# Mutating a nanobody against a GIY-YIG domain protein

The target is a GIY-YIG catalytic domain-containing protein from Bacillota: MDRKKELKEQYKQMKSEMGIFAVRTKDGTKYFLETTQNLKGKINSTRFQLQHGSHPNKAMQNEWNQRGENNFVIEILEKLEYDKDDETKTDYSEELSIMKMLWEEKLNKN

The starting binder is a nanobody of 124 residues: EVQLVESGGGLVQPGGSLRLSCAASRFTFNDYAMYWVRQAPGKGLEWVSEIITWLGTTKYPDSVKGRFTISRDNAKNTLYLQMNSLRPEDTAVYYCAARDLRDYLRRRRDEEYRGQGTLVTVSS

The two are predicted to dock like this:
């Protein structure tokens, strides 16, 4: 039995999903991209902050207030995979920054 | 197709310096991780420097750290390797390489472009 392989699978299941999500209007005319090493937690806290007028991005908060929550979608755009070859790596900010740049390019070309 | 052409190799004495250039065509520099690898006679490929061109961050193995410097000029679409304090063990064919940042993020290391190489000989 490969106990090390079993532990790796359990660790993967415990890791937060990381990646990029959008806070956007349903008509697609405004969007805000955010990256995080904890998608579920960050999306939940973002929704809570917007609902209570306390989100630190004032442009995002203003659009939310003007358009109303029912005219917004918060959705995951892409997940970033953990580094299989370095299980001790905990900081993915460089990779997330690259991911955001690539998504900004993609969305601006459309 | 992407093309990478290395230049600047040659014969140099131990302790000397040399600057390699890599002219890149048909791609946008900021969409790539760029790096130099080398192959000494009878040896496998050894990574010697990397730059994430969009961020400007650089990395080096201990064997060359402090002696080699990777840089780029986005206006000229050119990557450089400044090699100082050269040693006989630095003798190798040096290749410029590029990997699309999408492949970089997905850990696809065999999806890279590589030039033809330029020979550096460090000898008395």

The site combines a helical surface of the target with a nearby loop that includes E81, Y82 and D83. On the helical surface, hydrophobic I98, M99, M101 and L102 lie among acidic E94, E95 and E105. Residues are numbered sequentially along each chain, without an antibody numbering scheme.

Nothing here is measured: structures and outcomes alike are computational predictions. Each round mutates the working design, meaning the best binder so far, and is judged against it.

## Round 1: L101→I

Problem: In the binder's CDR3, L101 rests against target I98. What consequence does L101→I have for predicted binding?

Solution: Predicted binding becomes much weaker, and L101 stays. The variant has no reliable bound structure to inspect. Isoleucine is just as hydrophobic but branches closer to the backbone, so shape is the likely issue.

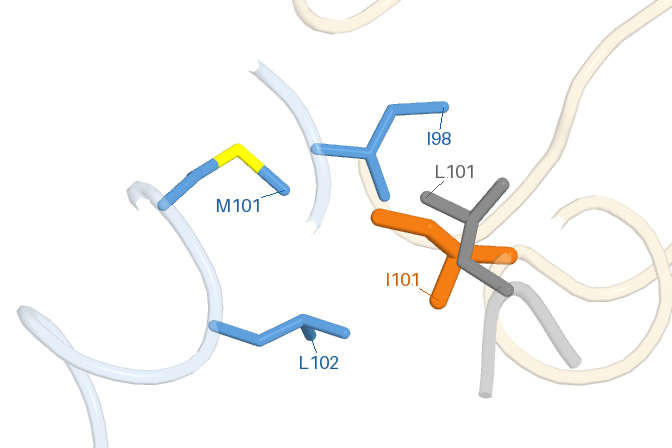
Binder L101→I, with the old side chain in gray, the new one in orange, and target I98, M101 and L102 in blue. These views use one predicted model apiece and draw its polar contacts as dashes; some don't hold up in repeat predictions, and the text doesn't count them.

## Round 2: L105→R

Problem: Binder L105, also in CDR3, nestles against target E95, I98 and M99. Is L105→R bad news for binding?

Solution: Yes, the prediction is very bad news, and leucine remains. No dependable pose emerges. Although acidic residues lie nearby, a long, charged arginine probably suits this partly hydrophobic spot poorly.

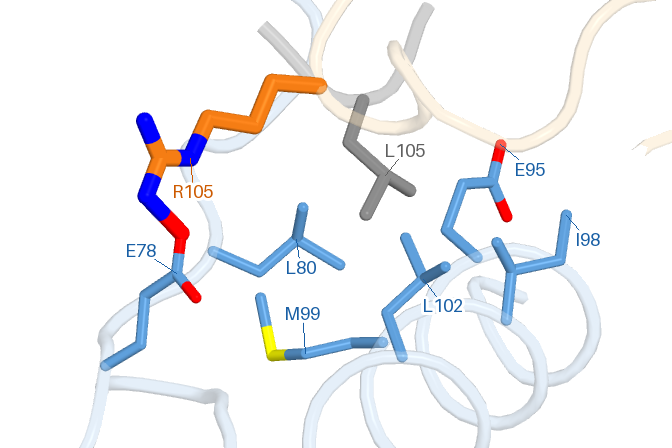
Binder L105→R with target E95, I98, M99 and L102.

## Round 3: L55→I

Problem: In the binder's CDR2, L55 lies against target E94 and I98. What is the call on L55→I: keep, cut or indifferent?

Solution: Cut; predicted binding worsens. The new contacts cannot be placed with confidence, but moving the side chain's branch point may spoil its fit against the helix.

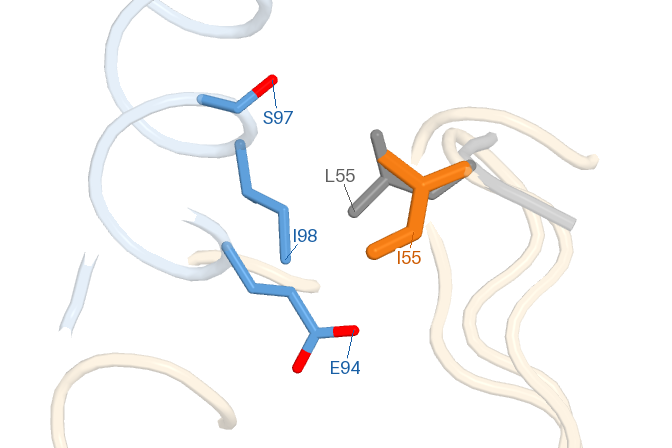
Binder L55→I with target E94, S97 and I98.

## Round 4: T53→V and E112→L

Problem: Neither binder T53 in CDR2 nor E112 in CDR3 touches the target consistently. What do T53→V and E112→L together do to affinity?

Solution: They raise predicted affinity, and both enter the working design. Neither new residue makes a lasting target contact, and binder K59 loses its salt bridge to target E94. The contacts do not explain the gain, and neither mutation can be credited alone.

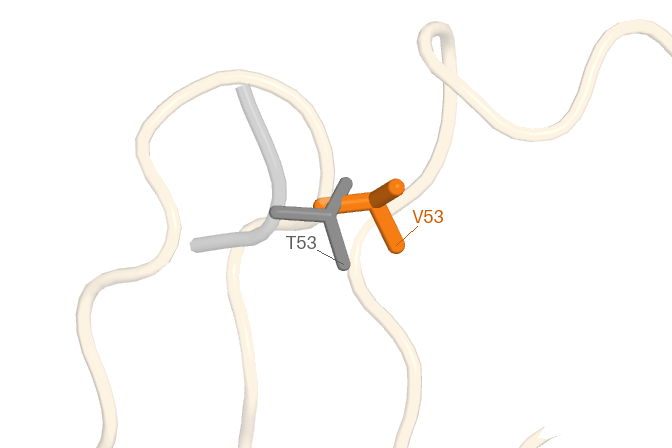
Binder T53→V, with no target residue near enough to draw.

## Round 5: W54→S and R107→S

Problem: Binder W54 in CDR2 covers target S97 and M101. Binder R107 in CDR3 hydrogen-bonds to the backbone of target E81 and lies against D83, forming a salt bridge with it. What consequence do W54→S and R107→S have for binding?

Solution: Computed binding becomes far weaker, so both are dropped. The bound arrangement is uncertain. Two small serines probably cannot reach what the large side chains do, though the blame cannot be divided between them.

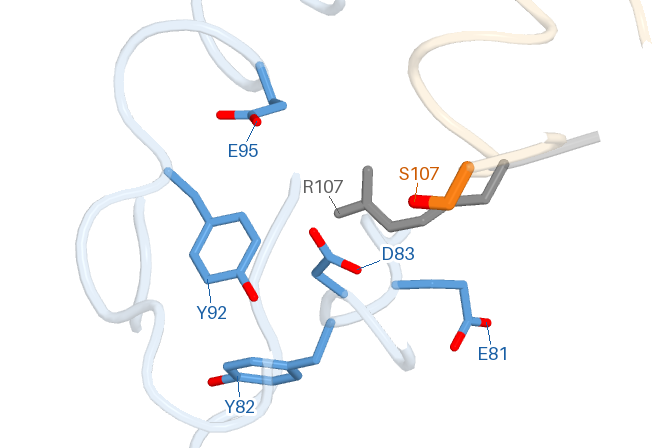
Binder R107→S with target E81, Y82, D83 and E95.

## Round 6: L105→M

Problem: Binder L105 sits against target E95, I98 and M99. May I ask whether L105→M is bad news for binding?

Solution: Yes, predicted binding suffers greatly, and L105 stays. There is no trustworthy pose to examine. Since hydrophobic methionine fares badly, as arginine does, the site seems to prefer leucine's compact, branched shape to a longer, flexible chain.

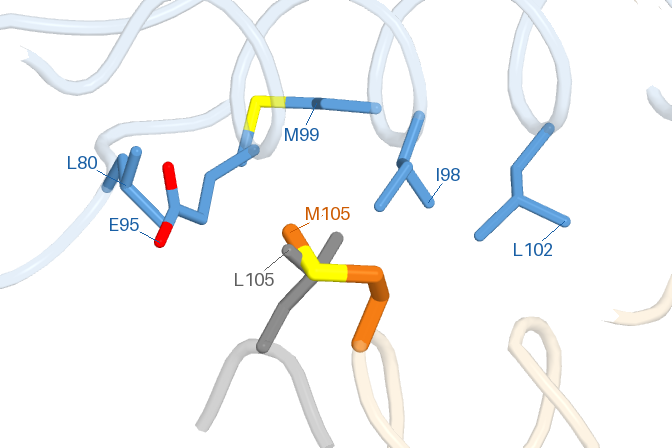
Binder L105→M with target L80, E95, I98 and M99.

## Round 7: D31→N

Problem: In the binder's CDR1, D31 holds a negative charge close to that of target E105. Give me a call on D31→N: keep, cut or indifferent?

Solution: Indifferent; modelled binding is about flat, and the working design is unchanged. Asparagine only grazes target M101, L102 and E105, while binder Y104 picks up contact with target I98. Removing the like charge is apparently not enough to matter.

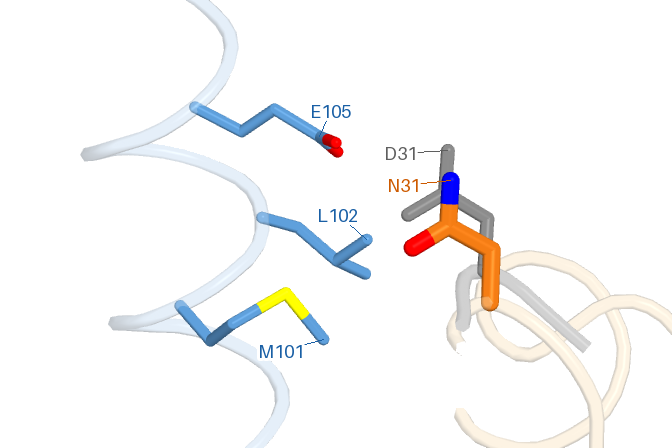
Binder D31→N with target M101, L102 and E105.

## Round 8: R107→V

Problem: Binder R107 engages the target loop through the E81 backbone and the D83 side chain. What does R107→V do to affinity?

Solution: It lowers predicted affinity sharply, so arginine is retained. No convincing complex is obtained. Valine is short and its side chain cannot form hydrogen bonds, so it probably gives up the hold on the loop.

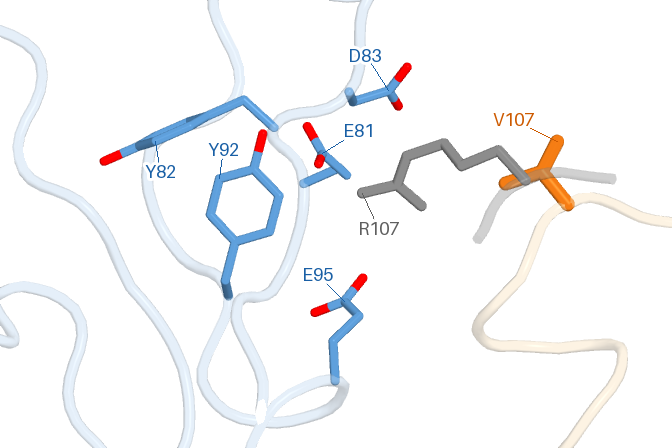
Binder R107→V with target E81, Y82, D83 and E95.

## Round 9: R102→T

Problem: Binder R102 in CDR3 only brushes target L102. What follows for binding from R102→T?

Solution: Predicted binding becomes much weaker, and R102 stays. The variant cannot be positioned reliably, and arginine's faint contact does not explain so large a loss. An effect on the shape of CDR3 is one possibility.

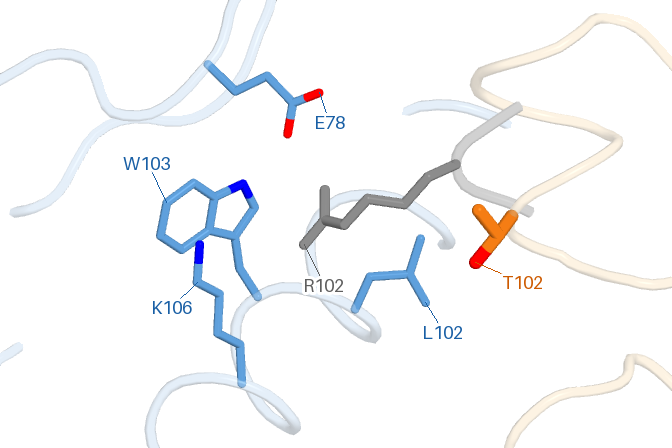
Binder R102→T with target E78, L102, W103 and K106.

## Round 10: D31→K

Problem: Binder D31 still faces the like charge of target E105. Is D31→K bad news for binding?

Solution: No, the prediction is good news, and K31 joins the working design. Lysine forms a salt bridge with target E105, although it also approaches the target's positive K109. Binder Y104 gains contact with target I98, but it does so with asparagine too, which makes the salt bridge the likelier source of the gain.

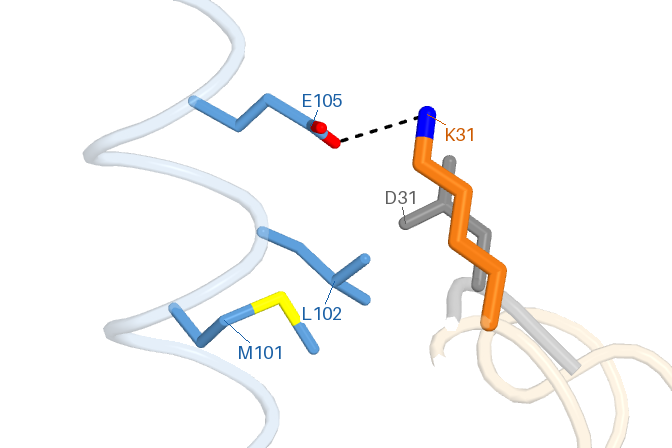
Binder D31→K with target M101, L102 and E105.

## Round 11: Y104→I

Problem: Binder Y104 in CDR3 leans on target I98. Keep, cut or indifferent: what is your call on Y104→I?

Solution: Cut; computed binding worsens greatly. With no reliable pose, the new contacts are unknown. The broad tyrosine ring plausibly offers a surface that the smaller isoleucine cannot match.

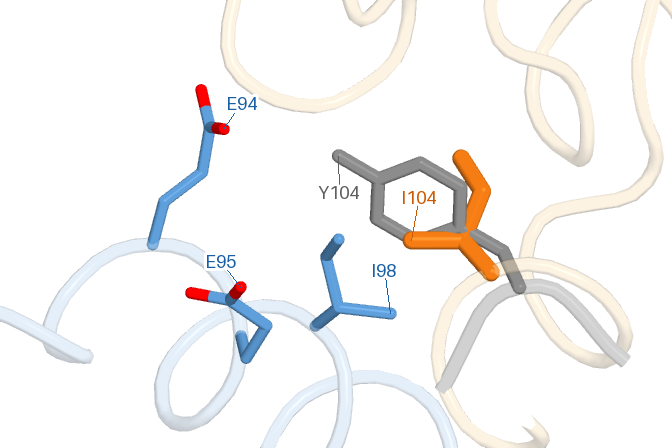
Binder Y104→I with target E94, E95 and I98.

## Round 12: K31→I

Problem: Binder K31 pairs with target E105 and lies near target K109. What does K31→I do to affinity?

Solution: It lowers expected affinity, so lysine stays. Isoleucine settles against target M101 and L102, but the salt bridge is gone. Taken with aspartate and asparagine, this suggests that a positive charge is worth more here than added hydrophobic contact.

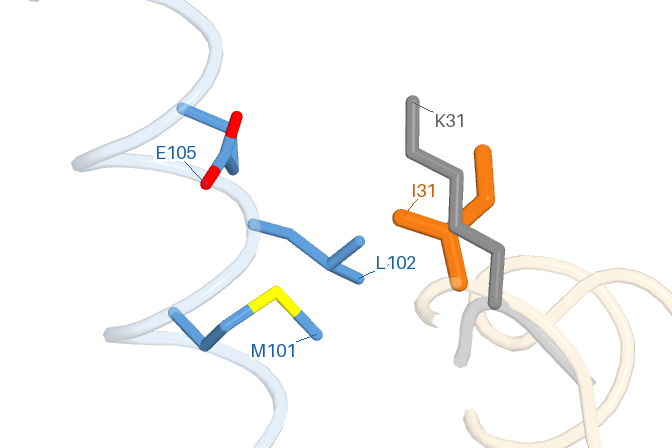
Binder K31→I with target M101, L102 and E105.

## Round 13: T57→H

Problem: Binder T57 in CDR2 makes a hydrogen bond to target E94. What consequence does T57→H have for binding?

Solution: Modelled binding becomes far weaker, and threonine remains. Histidine still touches target E94 but makes no hydrogen bond to it. The lost bond, the bulkier ring or both may be responsible.

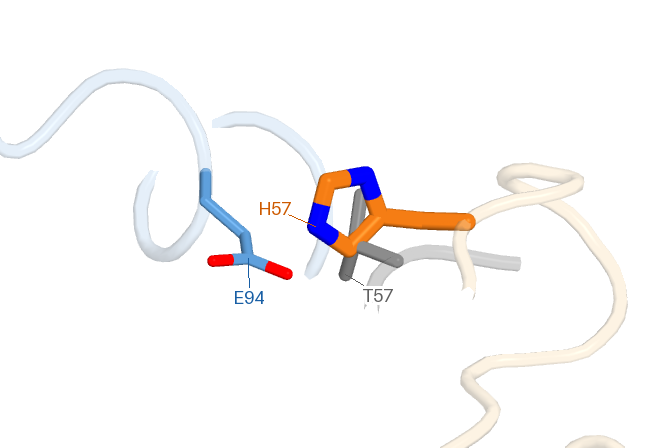
Binder T57→H with target E94.

## Round 14: R99→L

Problem: Binder R99 in CDR3 has no consistent contact with the target. Would R99→L be bad news for binding?

Solution: No, it is good news for predicted binding, and the working design takes L99. Leucine makes no lasting target contact either, and binder R107 loses its salt bridge to target D83. The contacts leave the gain unexplained; it may arise within the binder's own loop.

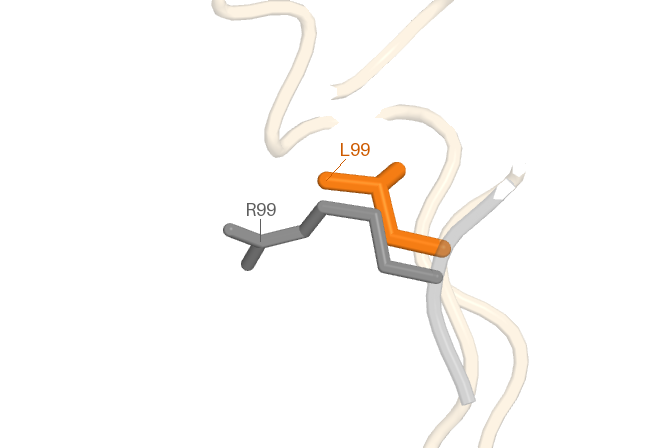
Binder R99→L, with no target residue close enough to show.

## Round 15: F29→L

Problem: Binder F29 in CDR1 does not regularly touch the target. What is the call on F29→L: keep, cut or indifferent?

Solution: Indifferent; predicted binding is roughly flat, and F29 stays. Leucine likewise has no stable target contact, and it may fill the ring's place within the binder well enough.

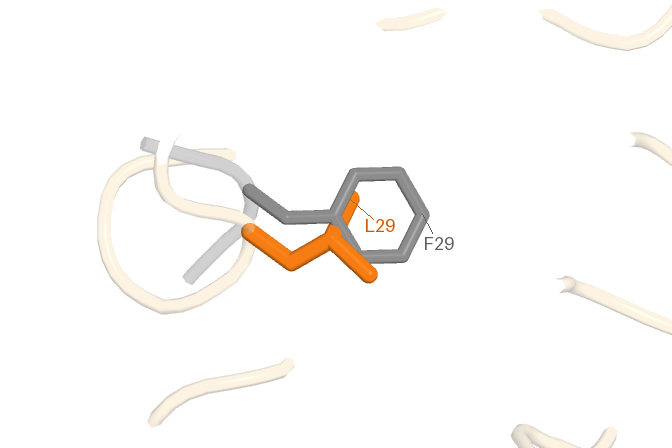
Binder F29→L, with no target residue near enough to appear.

## Round 16: R107→Y

Problem: Binder R107 now hydrogen-bonds to the backbone of target E81 and rests on D83. What does R107→Y do to affinity?

Solution: Nothing meaningful; predicted affinity holds steady, and the working design keeps arginine. Tyrosine preserves the backbone hydrogen bond and lies along target E81, Y82 and D83. Salt bridges also appear from binder R106 to target E78, and from binder R109 to target D83 and D85. The contrast with valine suggests that reach and hydrogen bonding matter more here than charge, though the new bridges may be compensating.

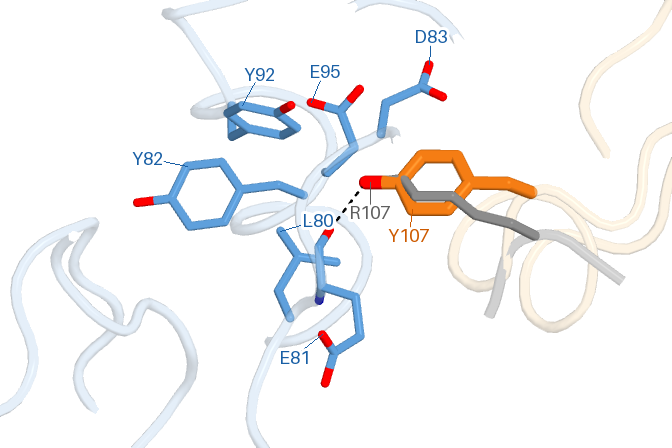
Binder R107→Y with target L80, E81, Y82 and D83.

## The resulting design

The best design overall is the one from round 14, carrying D31→K, T53→V, R99→L and E112→L: EVQLVESGGGLVQPGGSLRLSCAASRFTFNKYAMYWVRQAPGKGLEWVSEIIVWLGTTKYPDSVKGRFTISRDNAKNTLYLQMNSLRPEDTAVYYCAALDLRDYLRRRRDELYRGQGTLVTVSS

Its predicted binding is far better than that of the starting design, and its interface is modelled with moderate confidence.

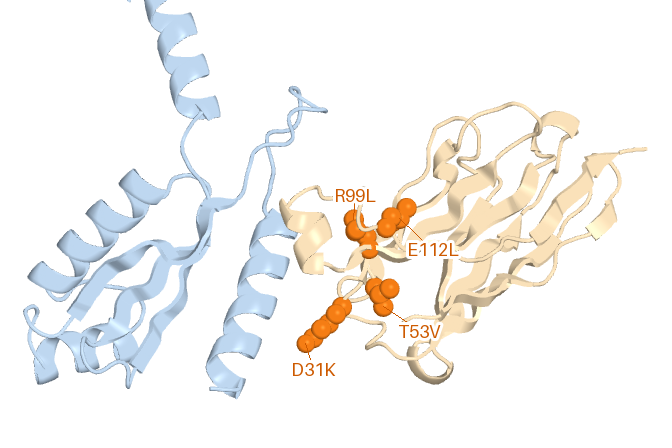
The whole final complex, with the target in pale blue, the binder in pale orange, and side chains that differ from the start as orange spheres.

## What this target wants from a binder

The predictions favor a closely fitted hydrophobic cluster around target I98, formed by binder W54, L55, L101, Y104 and L105. Leucine is preferred at 55, 101 and 105, even over the similar residues tried, and tyrosine is preferred to isoleucine at 104. W54 also covers target S97 and M101, though its contribution is never tested alone.

Around that cluster, they favor a positive lysine at binder position 31 facing target E105, and a small threonine at 57 beside target E94, although the final model shows packing there without the hydrogen bond. Binder position 107 appears to need a long side chain that can hydrogen-bond to the target's E81 backbone, as arginine and tyrosine do. Binder R102, L99 and the pair V53 and L112 are also favored, for reasons the contacts do not reveal.

The changes to avoid, on these predictions, are reshaping the interface leucines, shortening the side chains at binder positions 102, 104 and 107, putting histidine at 57, and trading the salt bridge at 31 for hydrophobic contact.